Q: The target is the bacterial nucleoid-associated protein ENW10_11795: MPVADIDLSALLKQAQALQEQFKRMQEEAASKTVEAQSGGGMVRVTADGSMRIRKIEIDPMLIGANDKAMLEDLIVVAVNDALARAQSLVTEQLGRLGPLAGLKLPGFGD

The starting binder is a nanobody: QVQLVESGGGLVQAGGSLRLSCAASGSISNAIITGWYRQAPGKQRELVAAILRNGKIIYADSVKGRFTLSRDNAKNTVYLQMNSLKPEDTAVYYCNVDLEREYWGQGTQVTVSS

Computed backbone of the complex, before any changes:
Amino acid sequence: MPVADIDLSALLKQAQALQEQFKRMQEEAASKTVEAQSGGGMVRVTADGSMRIRKIEIDPMLIGANDKAMLEDLIVVAVNDALARAQSLVTEQLGRLGPLAGLKLPGFGD
Amino acid sequence: QVQLVESGGGLVQAGGSLRLSCAASGSISNAIITGWYRQAPGKQRELVAAILRNGKIIYADSVKGRFTLSRDNAKNTVYLQMNSLKPEDTAVYYCNVDLEREYWGQGTQVTVSS
Repeated sequence: MPVADIDLSALLKQAQALQEQFKRMQEEAASKTVEAQSGGGMVRVTADGSMRIRKIEIDPMLIGANDKAMLEDLIVVAVNDALARAQSLVTEQLGRLGPLAGLKLPGFGD
Repeated sequence: QVQLVESGGGLVQAGGSLRLSCAASGSISNAIITGWYRQAPGKQRELVAAILRNGKIIYADSVKGRFTLSRDNAKNTVYLQMNSLKPEDTAVYYCNVDLEREYWGQGTQVTVSS
């Protein structure tokens, strides 16, 4: 009785199922967005779960203020907050996979 | 983490004055922008006044000449002096500070009766 063949086939099916779950998780996260702001909403940033910035909106009042360094700093604040919110979304999706709880993944607290 | 607590709101007759204070639990001397926003019922939150990093102060057109924004870095407090108040100034006033992230207070109600 080739017990090794039965064990290998079951392991391959489990690996394929996990790979499909991970791919679906990645696709779902990439389709979701989060928003963050700075400057009282005069800078608004949208990010997605693939850690991409989708949109930056800047109030014309900040442009008229003619302070490039301040605008850059406000953008950094909003972008960092948006990416932190996107990372929390991805971390929540990874928690739903269970088996990955003890593993280190690229971009998740290396 | 910084907590912001507004005070000084209340009921006042048109033409009157109020001074709002926003006390921060930590230093705001390095804030990118510090200011006051307001939201009347059914309206979007709007800028009232803000201190920019370079010390320049900007005001909404509707409050210029009537409101004065100031900051006391030693007390970590931001003030809004509101003079010649009008019924249209009625709103909840929120303190806002941008440091490593954006911070908001709970808001203080200002009601101006005609």

Where do they meet?

A: The structures and binding changes here are all computed predictions, not measurements. With each chain numbered sequentially, binder Y37, D98 and E102 hydrogen-bond to the backbone of the target's G39–G40 loop, and binder W104 rests against it. On the target's helices, binder I32, I33 and L52 cover the patch around M70 and L74, while binder L47 and I58 meet M61. Binder R53 forms a salt bridge with target D73.

Q: Binder I33 touches target L74, and binder E102 hydrogen-bonds to target Q37, G39 and G40. Is this a worse binder after I33L and E102Y?

A: Yes, it is predicted to bind far worse, so the starting design remains the incumbent. No reliable pose emerges to show which edit is responsible.

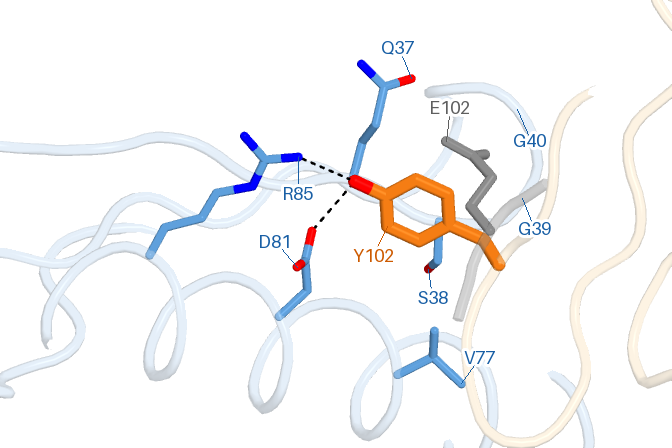
E102Y is shown with the old side chain in gray, the new one in orange, and target residues including Q37, S38, G39 and G40 in blue. Throughout, dashed lines are the polar contacts of just the one model drawn; the text follows the consensus of the predictions, so the two can differ.

Q: Is the variant with only E102S, replacing that same hydrogen-bonding glutamate, worse at binding?

A: No, it's predicted to be better and becomes the incumbent. S102 only grazes target Q37, S38 and V77, so new contacts don't explain the gain. Perhaps burying the glutamate's charge costs more than its hydrogen bonds repay.

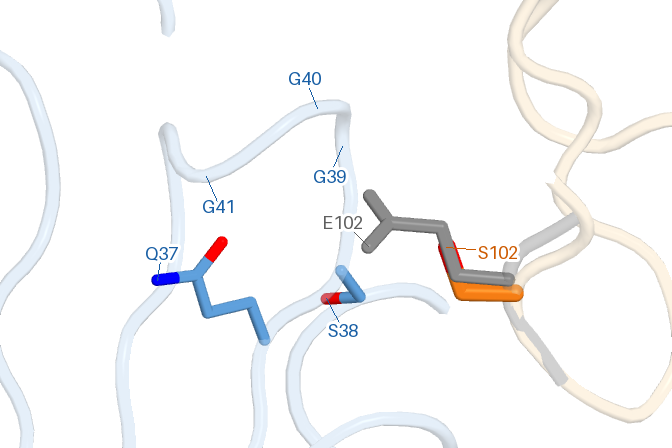
E102S is shown beside target Q37 through G41.

Q: Binder I33 now brushes target G39, M42 and L74, and binder E100 brushes target V77. Assess whether I33L with E100G damages binding.

A: It does; predicted binding suffers, and neither edit is kept. L33 settles against target G39 and L74, G100 stays marginal, and binder R53 loses its packing against target M70. Glycine may loosen the binder's CDR3 loop, but the edits aren't separated.

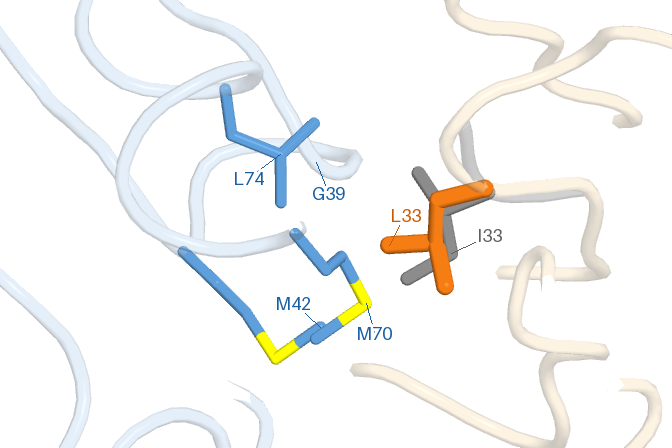
I33L is shown with target G39, M42, M70 and L74.

Q: Binder D98 lies against target S38 and L74 and hydrogen-bonds to the G39 backbone. If we introduce D98W, should we expect improvement?

A: No, expect a large decline, leaving the incumbent in place. The variant has no dependable pose. Tryptophan is probably too bulky to replace a short polar group so close to the target backbone.

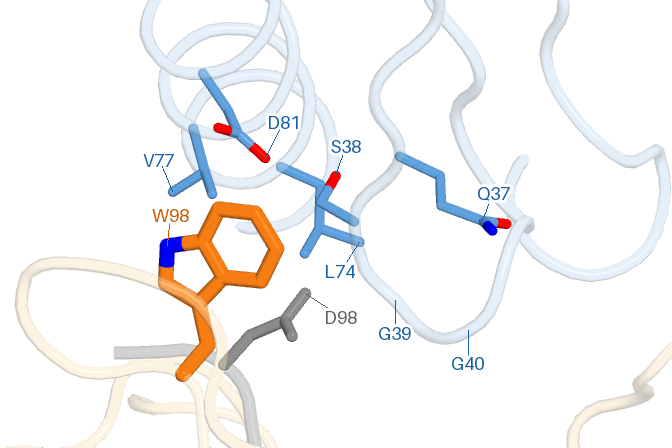
D98W is shown with target residues including S38, G39 and L74.

Q: Binder R101 only skims target V77. Would ordering R101G give me a better binder?

A: No, an equivalent one by prediction, so the incumbent stays. G101 also skims V77, suggesting that the arginine side chain contributes little.

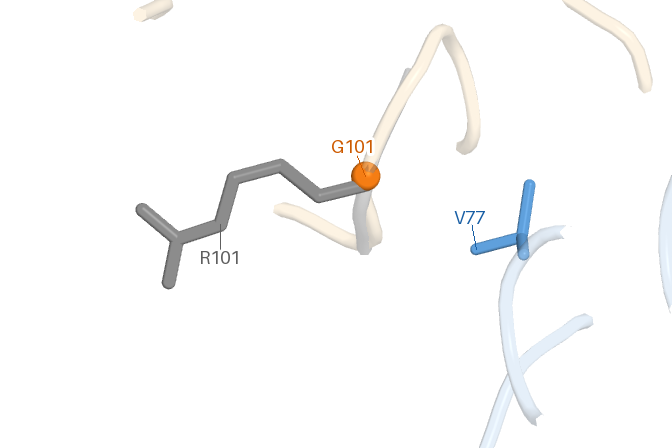
R101G is shown beside target V77.

Q: Binder L52 rests on target M70. Is this a worse binder after L52A?

A: No, it is predicted to bind about the same, and the edit isn't adopted. A52 hardly reaches target D67 and M70, and binder R53 slips off M70. Apparently that packing is dispensable.

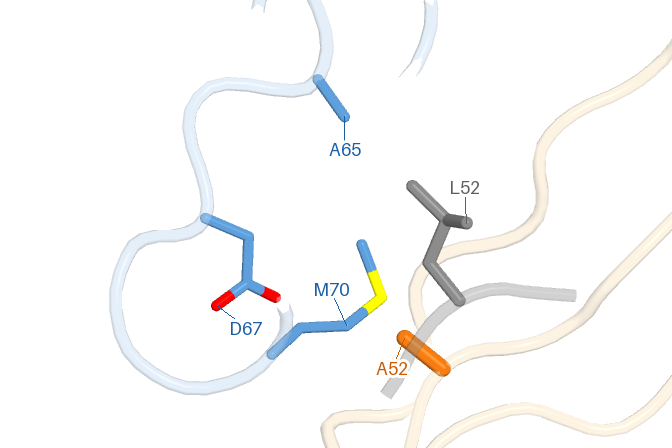
L52A is shown with target A65, D67 and M70.

Q: Binder I33 lightly contacts target G39, M42 and L74, as binder S102 does target Q37, S38 and V77. Is the variant with I33S and S102R worse at binding?

A: Yes, far worse in the model, so it is dropped. S33 hydrogen-bonds to the target's G39 backbone, and R102 to its Q37 backbone while leaning on V77. But the pose shifts: binder Y37 loses its bond to target G39, and binder L47 and D98 leave target M61 and L74, respectively. The new bonds seemingly fail to repay those losses.

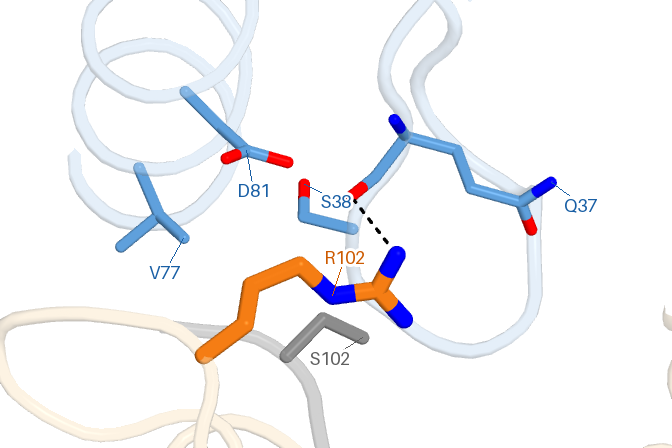
S102R is shown with target Q37, S38, V77 and D81.

Q: Binder N96 hydrogen-bonds to the backbone of target G40. Assess whether N96Y damages binding.

A: It does; modelled binding suffers, and N96 stays. Y96 both packs against and hydrogen-bonds to target G39 and G40, while binder R53 comes away from target M70. The contacts don't readily explain the decline, though the ring may crowd the loop.

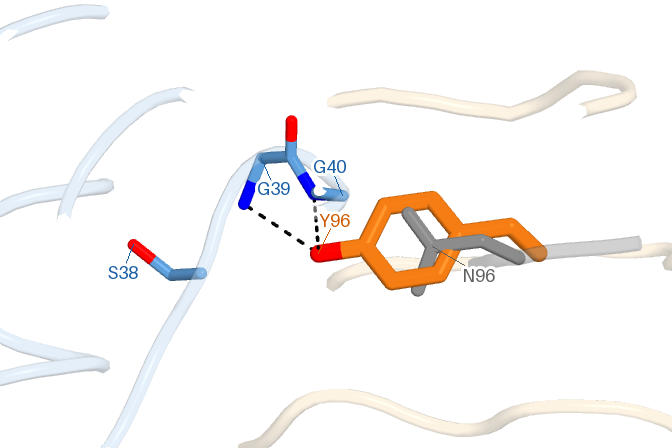
N96Y is shown with target S38, G39 and G40.

Q: Binder I33 grazes target G39, M42 and L74, while binder R53 lies along target M70 and pairs with D73. Should we expect improvement from I33Y and R53Y?

A: No, expect a steep decline, so both are discarded. No trustworthy pose is available. Tyrosine cannot preserve the salt bridge and may be too large at binder position 33, so either edit could be responsible.

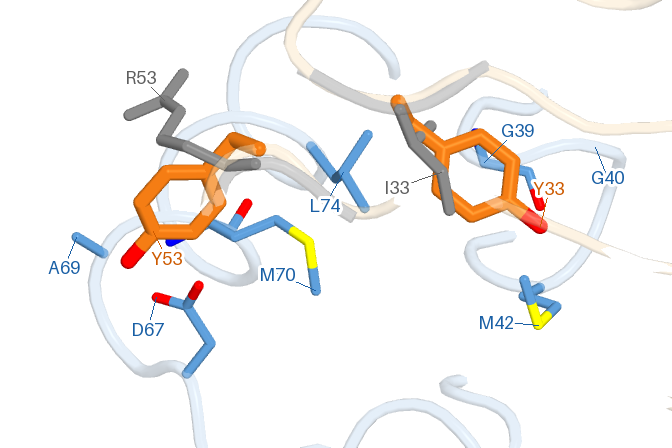
R53Y and I33Y are laid onto the earlier design's pose, near target residues including G39, M42, M70 and L74.

Q: Binder I32 sits against target D73 and L74, and binder L52 against target M70. Would ordering I32L with L52I give me a better binder?

A: No, a much worse one is predicted, with no convincing pose, and the incumbent stands. Both edits preserve size and hydrophobicity, so branching may matter. Since binder position 52 tolerates alanine, I32L is suspect, though isoleucine at 52 could cause its own clash.

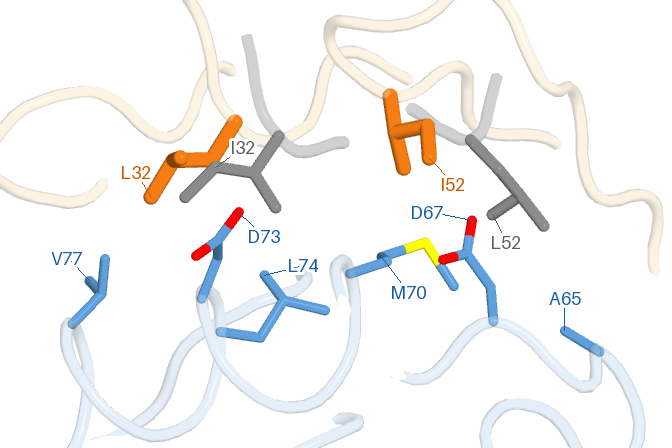
I32L and L52I are shown with target residues including M70, D73 and L74.

Q: Binder I32 has those same contacts, while binder N54 and E100 just reach target D67 and V77, respectively. Is this a worse binder after I32L, N54G and E100A?

A: Yes, it is predicted to bind far worse, and none is kept. L32 still meets target D73 and L74, G54 has no stable contact, and A100 remains peripheral. That explains little, although another decline involving I32L adds to the suspicion.

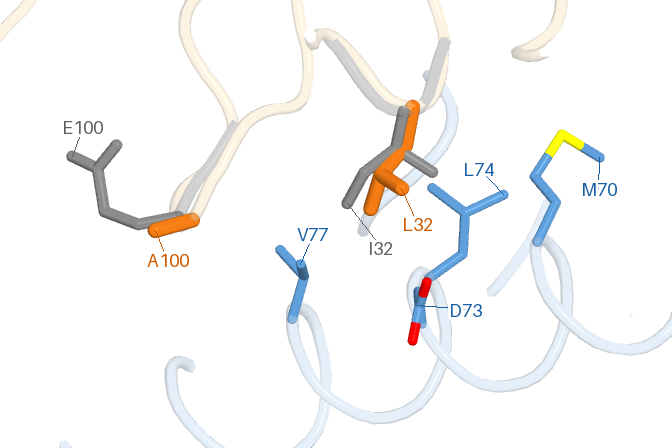
I32L and E100A are shown with target M70, D73, L74 and V77.

Q: Binder N96 bonds to target G40, and binder E100 skims target V77. Is the variant with N96Y and E100Y worse than the incumbent?

A: Yes, its computed binding is worse, so it is set aside. Y96 again bonds to the target's G39 and G40 backbone, and Y100 scarcely meets V77. N96Y, unfavorable alone, could account for the result.

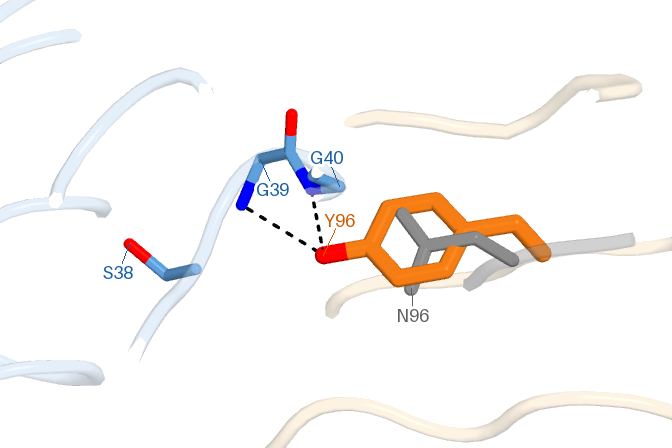
N96Y is shown beside target S38, G39 and G40.

Q: Binder N54 brushes target D67, while binder D98 contacts target S38 and L74 and bonds to G39. Assess whether N54S with D98N damages binding.

A: It doesn't; predicted binding improves, making this the incumbent. S54 still brushes D67, and N98 keeps the G39 bond and L74 contact. Binder N96 and S102 gain packing against target G40 and S38, respectively, while binder R53 leaves target M70. A neutral amide may be easier to bury than aspartate, but neither edit is isolated.

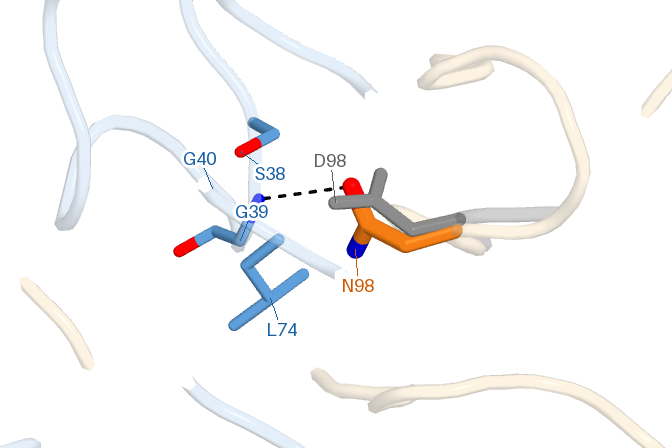
D98N is shown with target S38, G39, G40 and L74.

Q: Binder K56 only just reaches target A65. If we introduce K56M, should we expect improvement?

A: No, expect no meaningful change, and the incumbent holds. M56 finds no lasting target contact, so probably neither side chain contributes much in this setting.

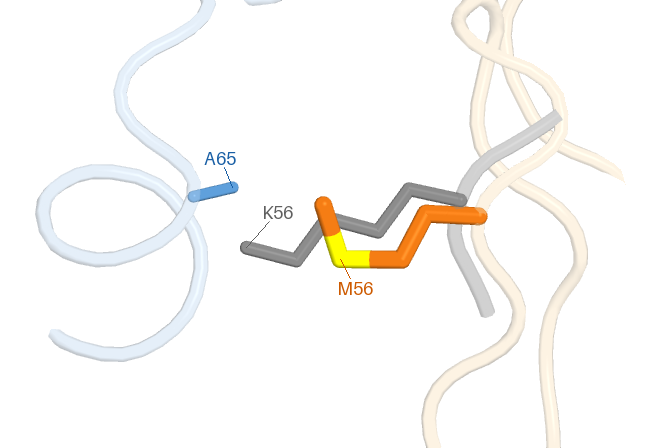
K56M is shown beside target A65.

Q: Binder I32 covers target M70, D73 and L74, binder E100 grazes target V77, and binder S102 rests on target S38. Would ordering I32P, E100Q and S102G give me a better binder?

A: No, a far worse one by prediction, so none carries forward. P32 keeps D73 and L74 but loses M70, Q100 and G102 make only glancing contacts, and binder N98 picks up target S38. Proline may distort CDR1, or glycine may loosen CDR3.

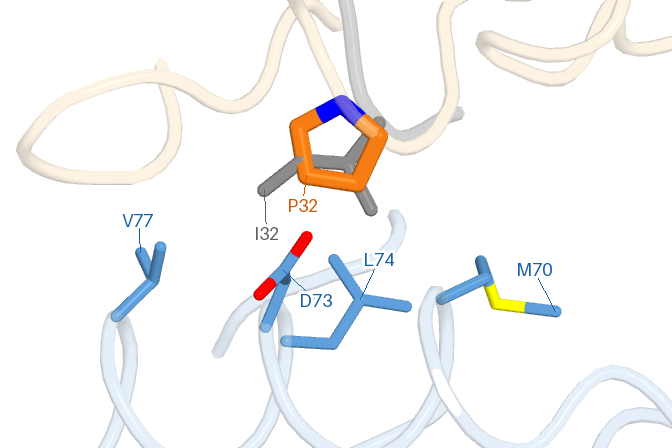
I32P is shown with target M70, D73, L74 and V77.

Q: Binder I33 lies against target M70 and L74, binder L52 also meets M70, and binder K56 skims target A65. Is this a worse binder after I33L, L52A and K56M?

A: No, it is predicted to bind better and becomes the incumbent. L33 keeps M70 and L74, and A52 only brushes target D67 and M70. M56 now nestles against target A65, D67 and M70, while binder Y37 and I58 add packing against target G39 and A65, respectively. L52A and K56M are each neutral alone in earlier backgrounds, so perhaps alanine makes room for methionine. I33L may contribute too.

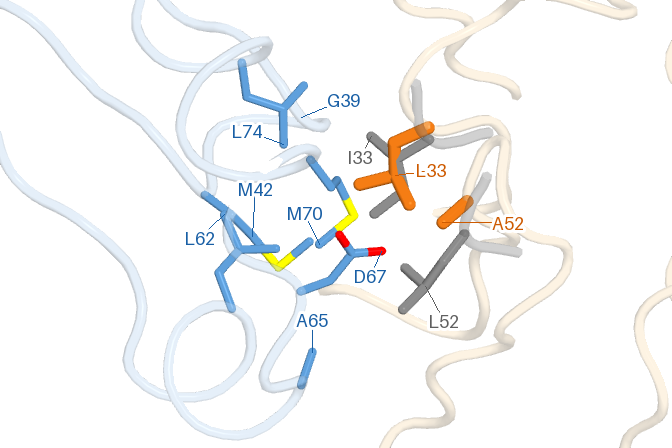
I33L and L52A are shown with target residues including A65, D67, M70 and L74.

Q: Binder I32 still covers target M70, D73 and L74. Is the I32E variant worse at binding?

A: Yes, it's predicted to be worse, so isoleucine stays. E32 loses M70 and L74 and puts a negative charge beside D73. Binder M56 also leaves target A65, although binder A52 and I58 gain target M70. Charge repulsion and lost hydrophobic contact are the likely costs.

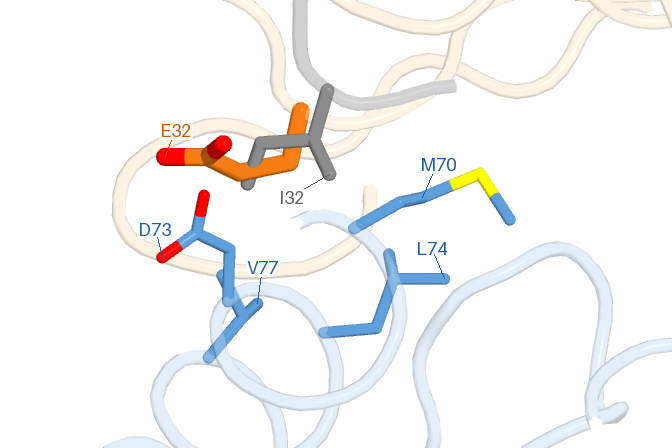
I32E is shown with target M70, D73, L74 and V77.

Q: Binder Y59 makes faint contact with target M61. Assess whether Y59S damages binding.

A: It doesn't; predicted binding is stable, and the incumbent is retained. S59 is similarly marginal, and binder I58 gains contact with target M70. The ring appears unnecessary for this interface.

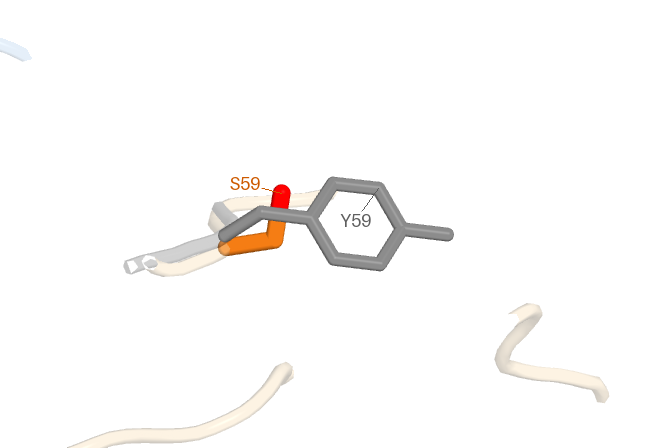
Y59S is shown with no target residue close enough to be drawn.

Q: Which design is best overall?

A: The one carrying I33L, L52A, N54S, K56M, D98N and E102S. It is predicted to bind far better than the start, through a confidently modelled interface.

Its sequence is: QVQLVESGGGLVQAGGSLRLSCAASGSISNAILTGWYRQAPGKQRELVAAIARSGMIIYADSVKGRFTLSRDNAKNTVYLQMNSLKPEDTAVYYCNVNLERSYWGQGTQVTVSS

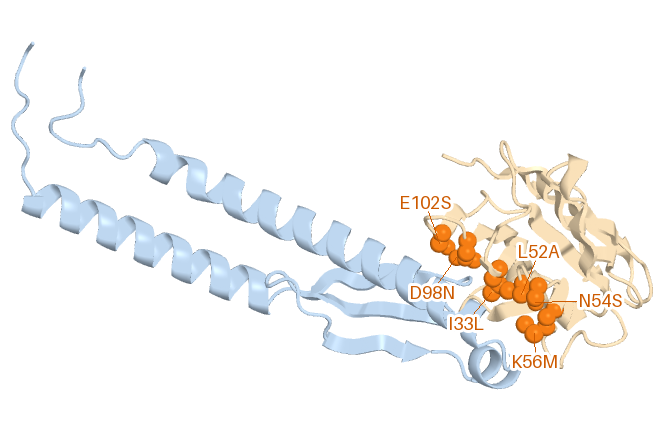
The final complex is shown with the target pale blue, the binder pale orange, and side chains that differ from the start as orange spheres.

Q: What does this target want from a binder?

A: At the target's G39–G40 loop, the predictions favor backbone hydrogen bonds from binder Y37, N96 and N98, with W104 packed alongside. Compact polar side chains suit binder positions 96 and 98, and serine is preferred to glutamate at 102.

Over the target's helices, they favor well-fitted hydrophobic side chains: binder I32 and L33 on target M70 and L74, binder L47 on target M61 and neighboring M42, and binder M56 and I58 around target A65. M56 engages in the design that also has A52 and L33. Binder R53 keeps a positive charge opposite target D73, though its contribution is never isolated.

The predictions argue against bulky aromatics at binder positions 96 and 98 and against a negative charge at 32. Every variant replacing I32 fares worse, though only glutamate is tested alone. They also favor judging neighboring edits together, since fit seems to matter more here than simply adding contacts.